Designing a nanobody against the cyanophage Pam3 plug gp18 domain

The surface this nanobody covers has two characters: a hydrophobic patch running across several strands to a helix, and an acidic loop beside it. It belongs to a cyanophage baseplate Pam3 plug gp18 domain-containing protein from Enterobacteriaceae, and the sequence shown may be a single domain.

Target sequence: MIVIPLNSEPNQSLTITLDSVEHSLTIKEAGGSMVMTIVRDGKTIISNTRLLSGTLIVPYTYLEAGNFIFLTDDEEMPYYTKFDRQVLLYVSAAELEQYR

Starting nanobody: EVQLVESGGGLVQPGGSLRLSCAASGRTSLIVRMAWYRQAPGKGRELVAGILGEKSLRYADSVKGRFTISRDNAKNTLYLQMNSLRPEDTAVYYCAAEVLFFNMKSRFREEAFDYWGQGTLVTVSS

A model of the two together, with the target as the first chain:
């Protein structure tokens, strides 16, 4: 698993190579919650999707690829003012296979 | 699987200090949360301190300000520094680990932890 570095900012974007594939991640504040957009290898996988704690972010595993998970404490919601203590993780496809 | 082995327990006088260690081995890269629990004679297990990743810390009210949890990911080791020990801190201390799983309930509840150590006894007595 890889920890995705996040700033405690209401809006941020980063580009990161994961499993030799370029990803563009955008995380924005919207209406008291956080939303995420993922572009993988130039293709939008999710757009402005609300972040939840403890759930794989890309639904149905549309790709035989890695996924993302946001972890918080006591099921608190993801929120940018708390990113210093909340964790966004990337989980490789190989790691995901270990749980199926 | 993950194996957890605690060490550092012993007999100490009130006001003293101990440092507990929990060495993790096996598939440790999937560990997302670790905690110390304790069980006094005739009581249930209770959370002492917990850590999510390296930055989200939680303490029981009874130990806040006296105990410090930390984790060294390079050594796959969880620590509990216990200061100003009291007789009521006497218990078997357990290390626990939660590994990544689908639909996780990210919380410091006993049922969320997949792996447990054998425990190390801490006795605080004159």
């Amino acid at each position: 698993m890889i920890v995705i570095p996040l700033n405690s900012e209401p809006n941020q974007s980063l580009t990161i190579t994961l499993d030799s594939v370029e990803h563009s991640l955008t995380i924005k504040e919207a209406g008291g919650s956080m939303v995420m957009t993922i572009v993988r290898d130039g293709k939008t996988i999710i757009s402005n999707t609300r972040l939840l704690s403890g759930t794989l972010i890309v639904p149905y595993t549309y790709l035989e690829a890695g996924n993302f998970i946001f972890l918080t404490d006591d099921e608190e919601m993801p929120y940018y003012t708390k990113f210093d203590r909340q964790v966004l993780l990337y989980v490789s496809a190989a790691e995901l296979e270990q749980y199926r | 699987e993950v194996q957890l082995v605690e060490s550092g327990g012993g007999l100490v006088q009130p006001g003293g200090s101990l440092r507990l260690s929990c060495a993790a081995s096996g598939r440790t890269s999937l560990i997302v949360r670790m905690a110390w629990y304790r069980q006094a004679p005739g009581k249930g297990r209770e959370l002492v301190a917990g850590i999510l990743g390296e930055k989200s810390l939680r303490y029981a009210d009874s130990v806040k300000g006296r105990f410090t949890i930390s984790r060294d990911n390079a050594k796959n080791t969880l620590y509990l520094q216990m200061n100003s020990l009291r007789p009521e801190d006497t218990a078997v201390y357990y290390c626990a680990a939660e590994v990544l799983f689908f639909n996780m309930k990210s919380r410091f509840r006993e049922e969320a932890f997949d792996y447990w150590g054998q425990g190390t006894l801490v006795t605080v007595s004159s």

The target's patch includes M1, L56, I69, L71, V91, L96 and Y99, and its acidic loop carries D73, D74 and E75. Numbering is sequential along each chain rather than by an antibody scheme. Residues belong to the binder unless marked as the target's. All structures and binding effects here are computed, and none has been measured.

1. Q: What does E54N/N103S do to the starting design? A: Computed binding goes up, making this the running best. In CDR2, E54 has no stable partner, whereas N54 rests against target V3, where a neutral side chain plausibly fits better. In CDR3, S103 gives up faint contact with target G54 and T55. Neither mutation is tested alone.

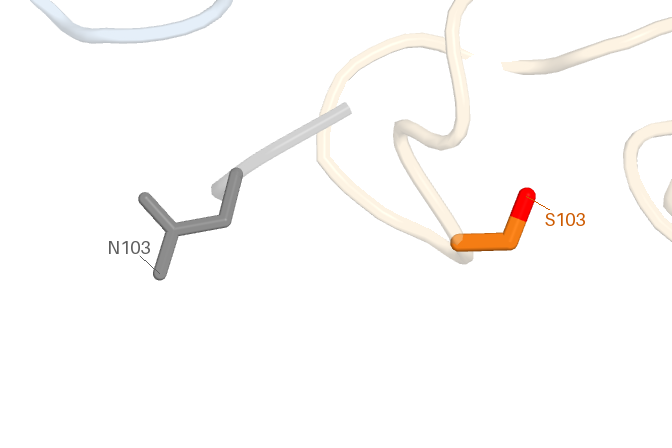
N103S, with the old binder overlaid on the new pose, the old side chain gray and the new orange; target residues, blue in close-ups, are too distant to draw here. Throughout, dashed lines are the polar contacts of just the one model drawn; the text counts only contacts that most of the models share.

2. Q: How does K55G/L100F fare? A: It brings a large predicted loss and is dropped. Beforehand, K55 in CDR2 only grazes the target, while L100 in CDR3 lies against target I69 and V91. Afterwards the model cannot place the binder reliably, so no contacts explain the loss.

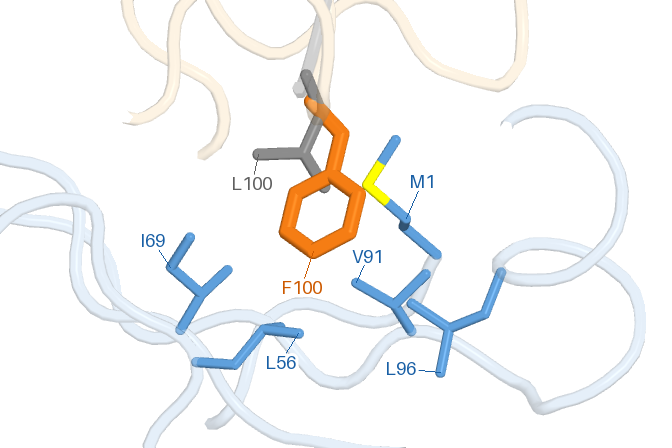
L100F with target M1, L56, I69, V91 and L96.

3. Q: What follows from F101G/S106D in CDR3? A: Computed binding falls sharply. F101 contacts target L56, I69, L96 and Y99, but glycine only brushes the last. D106 loses serine's backbone hydrogen bond to target D74 and brings negative charge to the acidic loop. Lost packing and repulsion could both contribute.

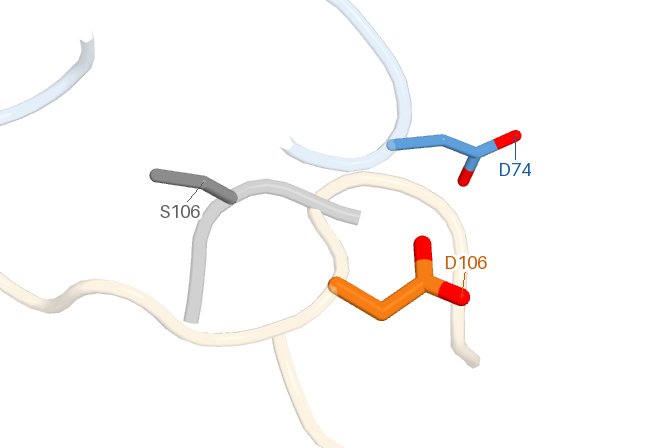
S106D beside target D74, with the old binder overlaid on the new pose.

4. Q: What about R33A/S106V? A: This design is less likely to bind, by the model. In CDR1, A33 loses arginine's light contact with target T72 and D73. V106 leans on target D74 without serine's backbone hydrogen bond, perhaps a poor exchange at such a polar loop.

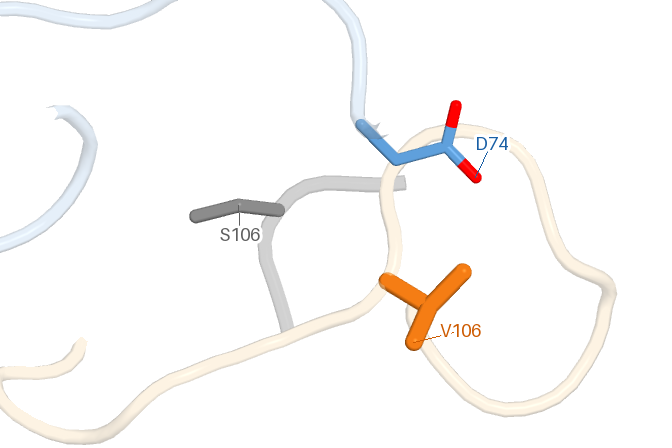
S106V beside target D74, with the old binder overlaid on the new pose.

5. Q: How does L100Y/R107W compare with the running best? A: The predicted loss is large. Y100 still meets target I69 and hydrogen-bonds to the backbone of target G54 and L56, but loses leucine's contacts with target V91 and Y99. In CDR3, W107 trades a salt bridge to target E75 for packing against target D74. Tyrosine's hydroxyl may pull the ring out of place, though either mutation could be responsible.

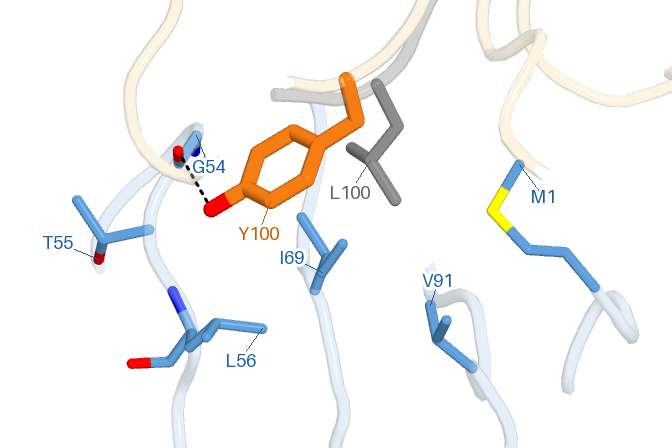
L100Y with target G54, L56, I69 and V91 among its neighbours.

6. Q: What happens with L100F/F102P? A: A predicted gain makes this the running best. F100 keeps leucine's contacts and adds target M1, L56, L96 and Y99 to its packing, suggesting that the larger ring fills the patch better. P102 retains target Y99 and adds target L56. L100F also appears in design 2, so its accompanying mutation seems to matter.

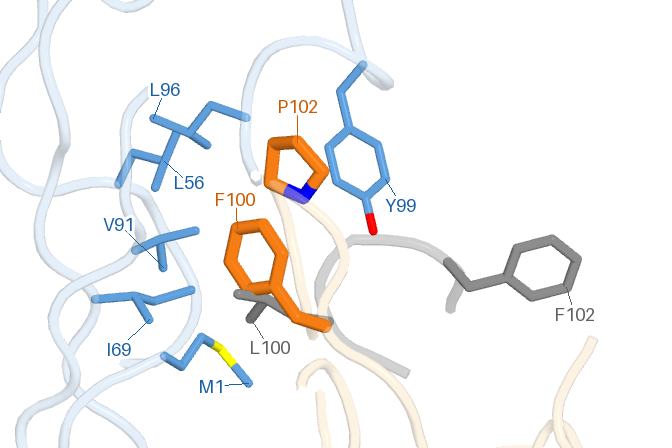
L100F/F102P with target M1, L56, I69, V91, L96 and Y99.

7. Q: What does S106T/R107N do? A: Computed binding rises, and both mutations carry forward. S106 only skims the target at this stage. T106 hydrogen-bonds to target S53 and the backbone of target T72, D74 and E75, and nestles against target L71 and T72. Having both a hydroxyl and a methyl may let it offset the salt bridge to target E75 that N107 gives up.

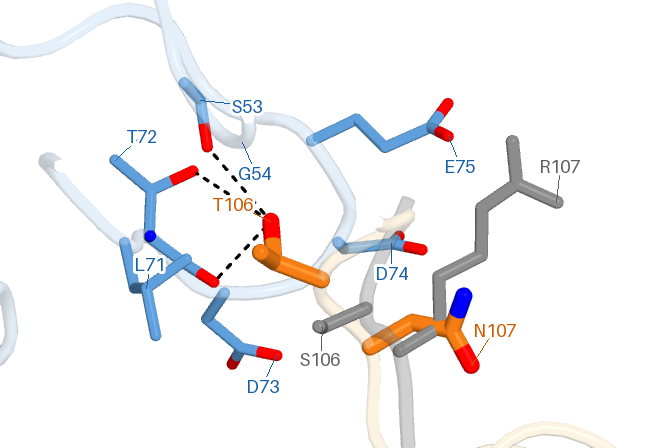
S106T/R107N with target S53, G54 and L71 through E75.

8. Q: What is the effect of M104V alone? A: Binding is much less likely, by the model. This CDR3 position keeps its backbone hydrogen bond to target G54 but no longer reaches target I69 and L71. P102 also loses a backbone bond to target L56. Short, branched valine probably fits less well than long, flexible methionine.

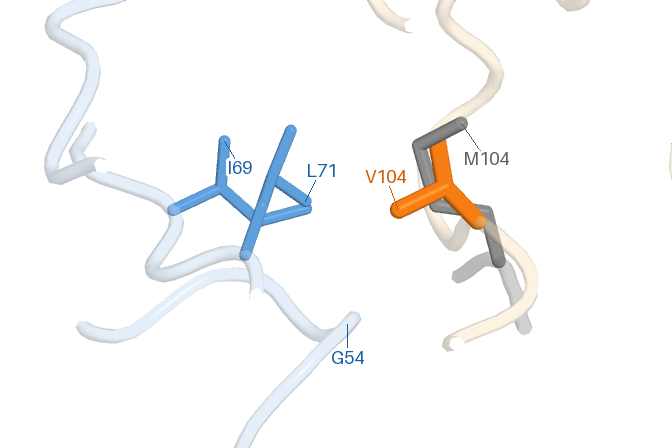
M104V with target G54, I69 and L71.

9. Q: And K55G/M104V? A: The result is a large predicted loss. In the running best, K55 lies along target D84, R85 and Q86, and M104 covers target I69 and L71. The mutant has no dependable bound structure. Since M104V is costly alone, glycine's share is unknown.

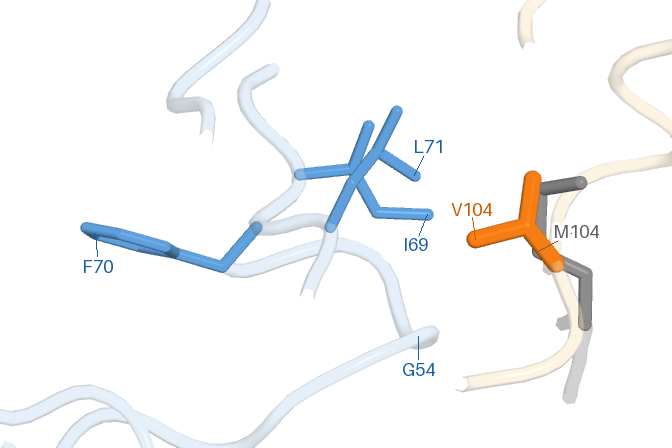
M104V with target G54, I69, F70 and L71.

10. Q: How does L30I/L52I turn out? A: Computed binding drops steeply. In CDR1, I30 loses leucine's contact with target E95. In CDR2, I52 keeps target L71 and V87 but loses target T72, and the binder's K55 and L57 shed contacts too. Branching closer to the backbone may disturb either loop.

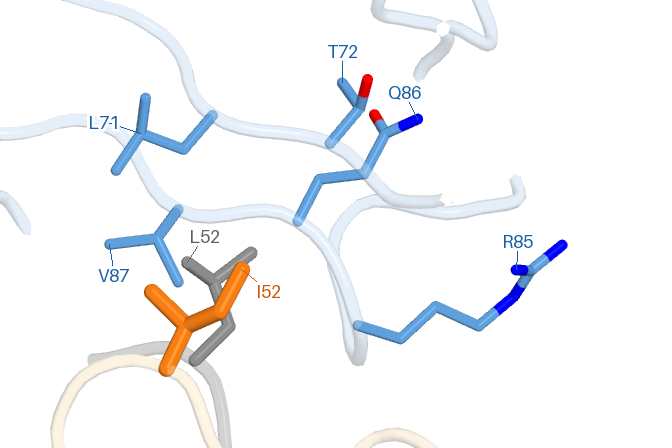
L52I with target L71, T72, R85, Q86 and V87.

11. Q: What does G53I do in CDR2? A: It gives a predicted gain and becomes the running best. Glycine makes no lasting contact, while isoleucine reaches target V3, V87 and L89, apparently covering unused hydrophobic surface. Neighbouring N54 gains a hydrogen bond to the backbone of target Q86, although L30, V32 and L52 lose some packing.

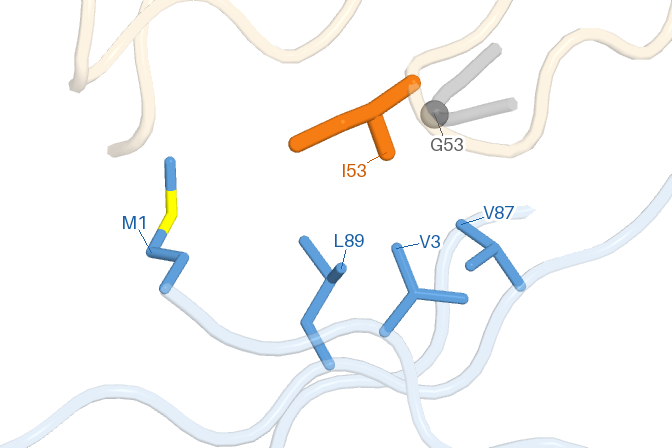
G53I with target M1, V3, V87 and L89.

12. Q: What comes of S103R/M104V? A: Computed binding goes far down. Position 103 remains marginal to the interface. V104 keeps the backbone bond to target G54 and contact with target L71, but loses target I69. Elsewhere, R27 and N54 lose hydrogen bonds. Design 8 makes valine the likelier cause.

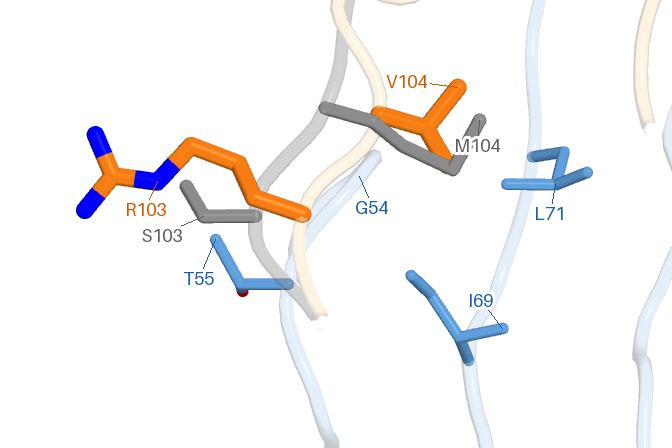
S103R/M104V with target G54, T55, I69 and L71.

13. Q: How does F100V/S103N fare? A: By the model, it is far less likely to bind. V100 keeps the backbone hydrogen bond to target Y99, but the ring's broad packing shrinks to target M1 alone. Position 103 grazes target G54 and T55 either way, so an underfilled patch is the probable explanation.

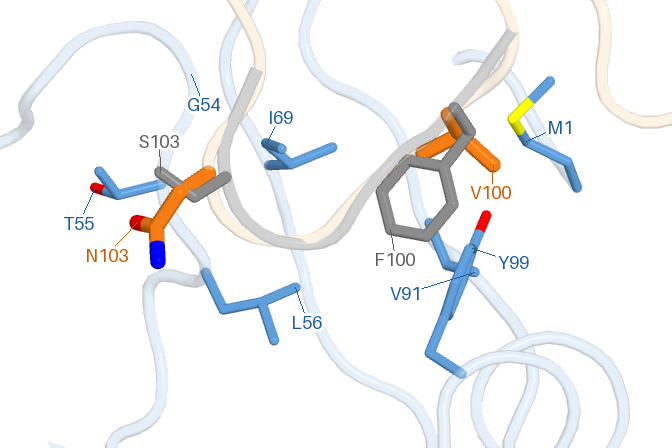
F100V/S103N with target M1, G54, T55, L56, I69, V91 and Y99.

14. Q: What about L57T/S103R? A: There is a predicted loss. Neither residue at CDR2 position 57 steadily touches the target, and R103, like serine, only brushes target G54 and T55. M104 loses target L71, but contacts at the mutated positions do not explain the result.

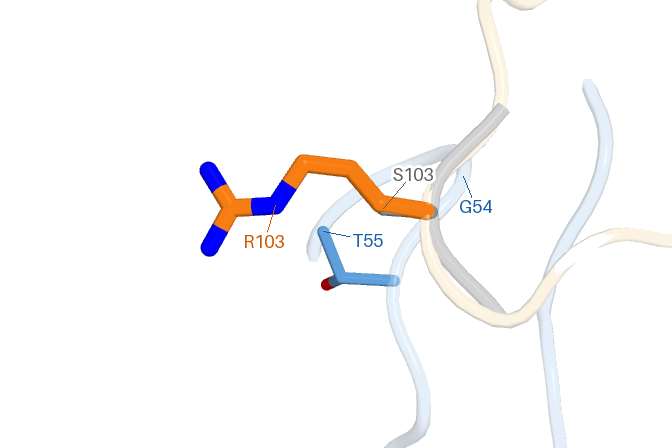
S103R with target G54 and T55.

15. Q: What does P102M/T106K change? A: Computed binding falls a long way. M102 adds packing against target L96 but loses proline's backbone bond to target L56. K106 forms a salt bridge with target E75 but gives up threonine's hydrogen bonds to target S53 and T72. Complementary charge apparently cannot make up for the combined losses.

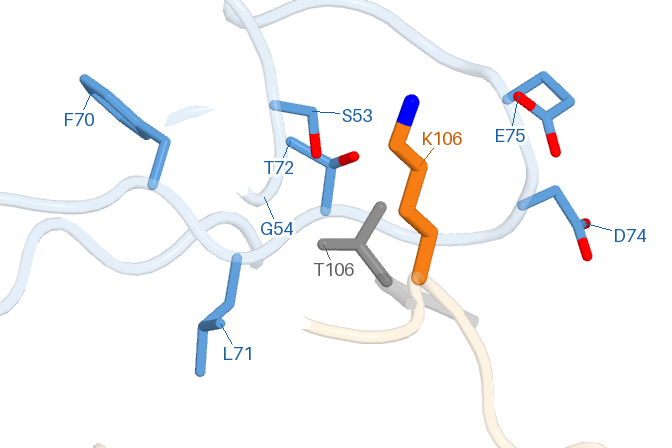
T106K with target S53, L71, T72, D74 and E75 among its neighbours.

16. Q: How does R33D/S56R compare? A: It shows a large predicted loss. D33 loses arginine's hydrogen bond to the backbone of target T72. In CDR2, R56 touches target R85 as serine does, but now sets two positive charges together. Either change could contribute.

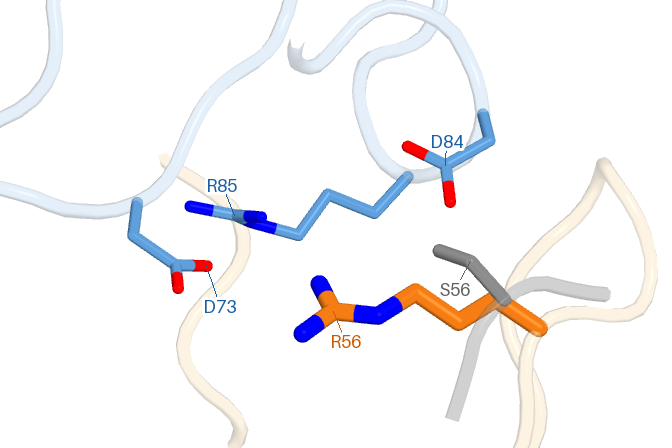
S56R with target D73, D84 and R85.

17. Q: What happens with V32L/F100M? A: The model finds binding much less likely. Beforehand, V32 in CDR1 sits against target M1 and L71, and F100 spans the hydrophobic patch. No reliable placement emerges for the mutant, so a poorer shape match is only a guess.

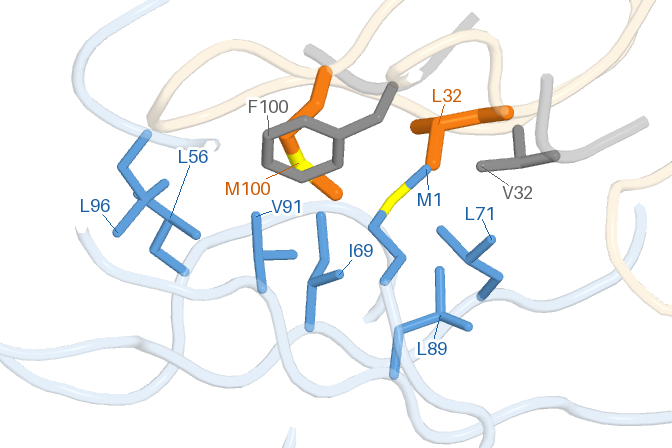
V32L/F100M with target M1, L56, I69, L71, L89, V91 and L96.

18. Q: What does M104V do alone, now that I53 is present? A: Computed binding again drops sharply. This time valine keeps methionine's contacts with target G54, I69 and L71, so reach cannot be the whole explanation. The bond from P102 to target L56 disappears, as in design 8, along with some CDR2 contacts, suggesting that valine alters how the loops sit.

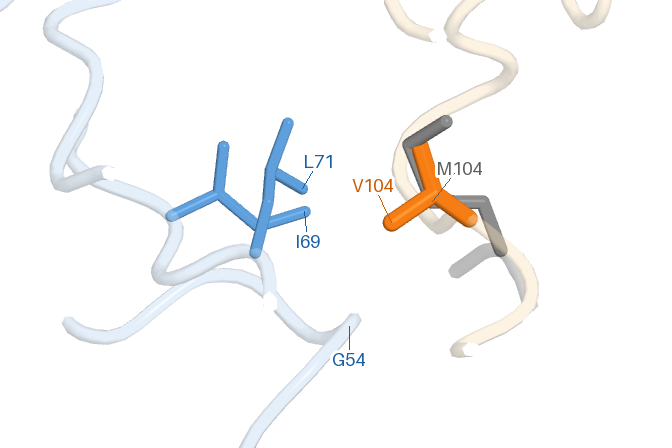
M104V with target G54, I69 and L71.

The overall best is design 11, carrying G53I/E54N/L100F/F102P/N103S/S106T/R107N. Its predicted binding is far better than the starting design's, and its interface is modelled with confidence.

Final nanobody: EVQLVESGGGLVQPGGSLRLSCAASGRTSLIVRMAWYRQAPGKGRELVAGILINKSLRYADSVKGRFTISRDNAKNTLYLQMNSLRPEDTAVYYCAAEVFFPSMKTNFREEAFDYWGQGTLVTVSS

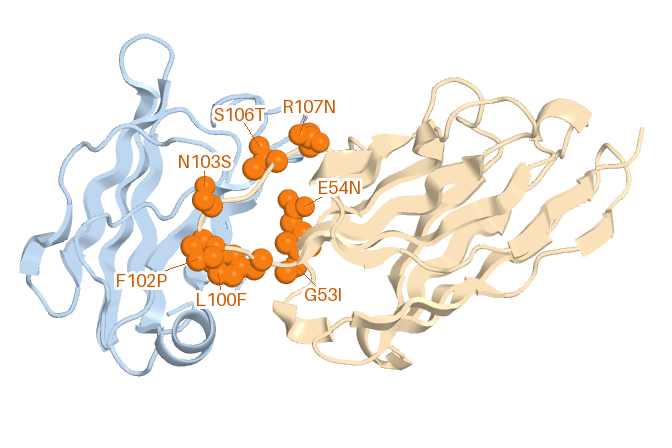
The whole final complex, with the target pale blue, the binder pale orange and side chains that differ from the start as orange spheres.

On the target's hydrophobic surface, the predictions favor nonpolar side chains of particular shapes: phenylalanine at binder position 100 to span the patch, flexible methionine at 104 over target I69 and L71, and isoleucine at 53 against target V3, V87 and L89. V32, L52, F101 and P102 complete the packing. Only positions 53 and 104 are tested alone, so the evidence is most direct there.

Around the acidic loop, they favor threonine at 106, small and able both to pack and to hydrogen-bond. R33 bonds to the backbone of target T72, and R58, never varied, forms salt bridges with target D73 and D74. Backbone bonds from P102 and M104 to target L56 and G54 appear worth preserving.

The predictions argue most clearly against valine at 104. With less certainty, because the mutations come in pairs, they disfavor small residues at 100 or 101, tyrosine or methionine at 100, glycine at 55, charge or valine at 106, removing R33, and positive charge beside target R85. Even conservative hydrophobic swaps at 30, 32 and 52 accompany large predicted losses.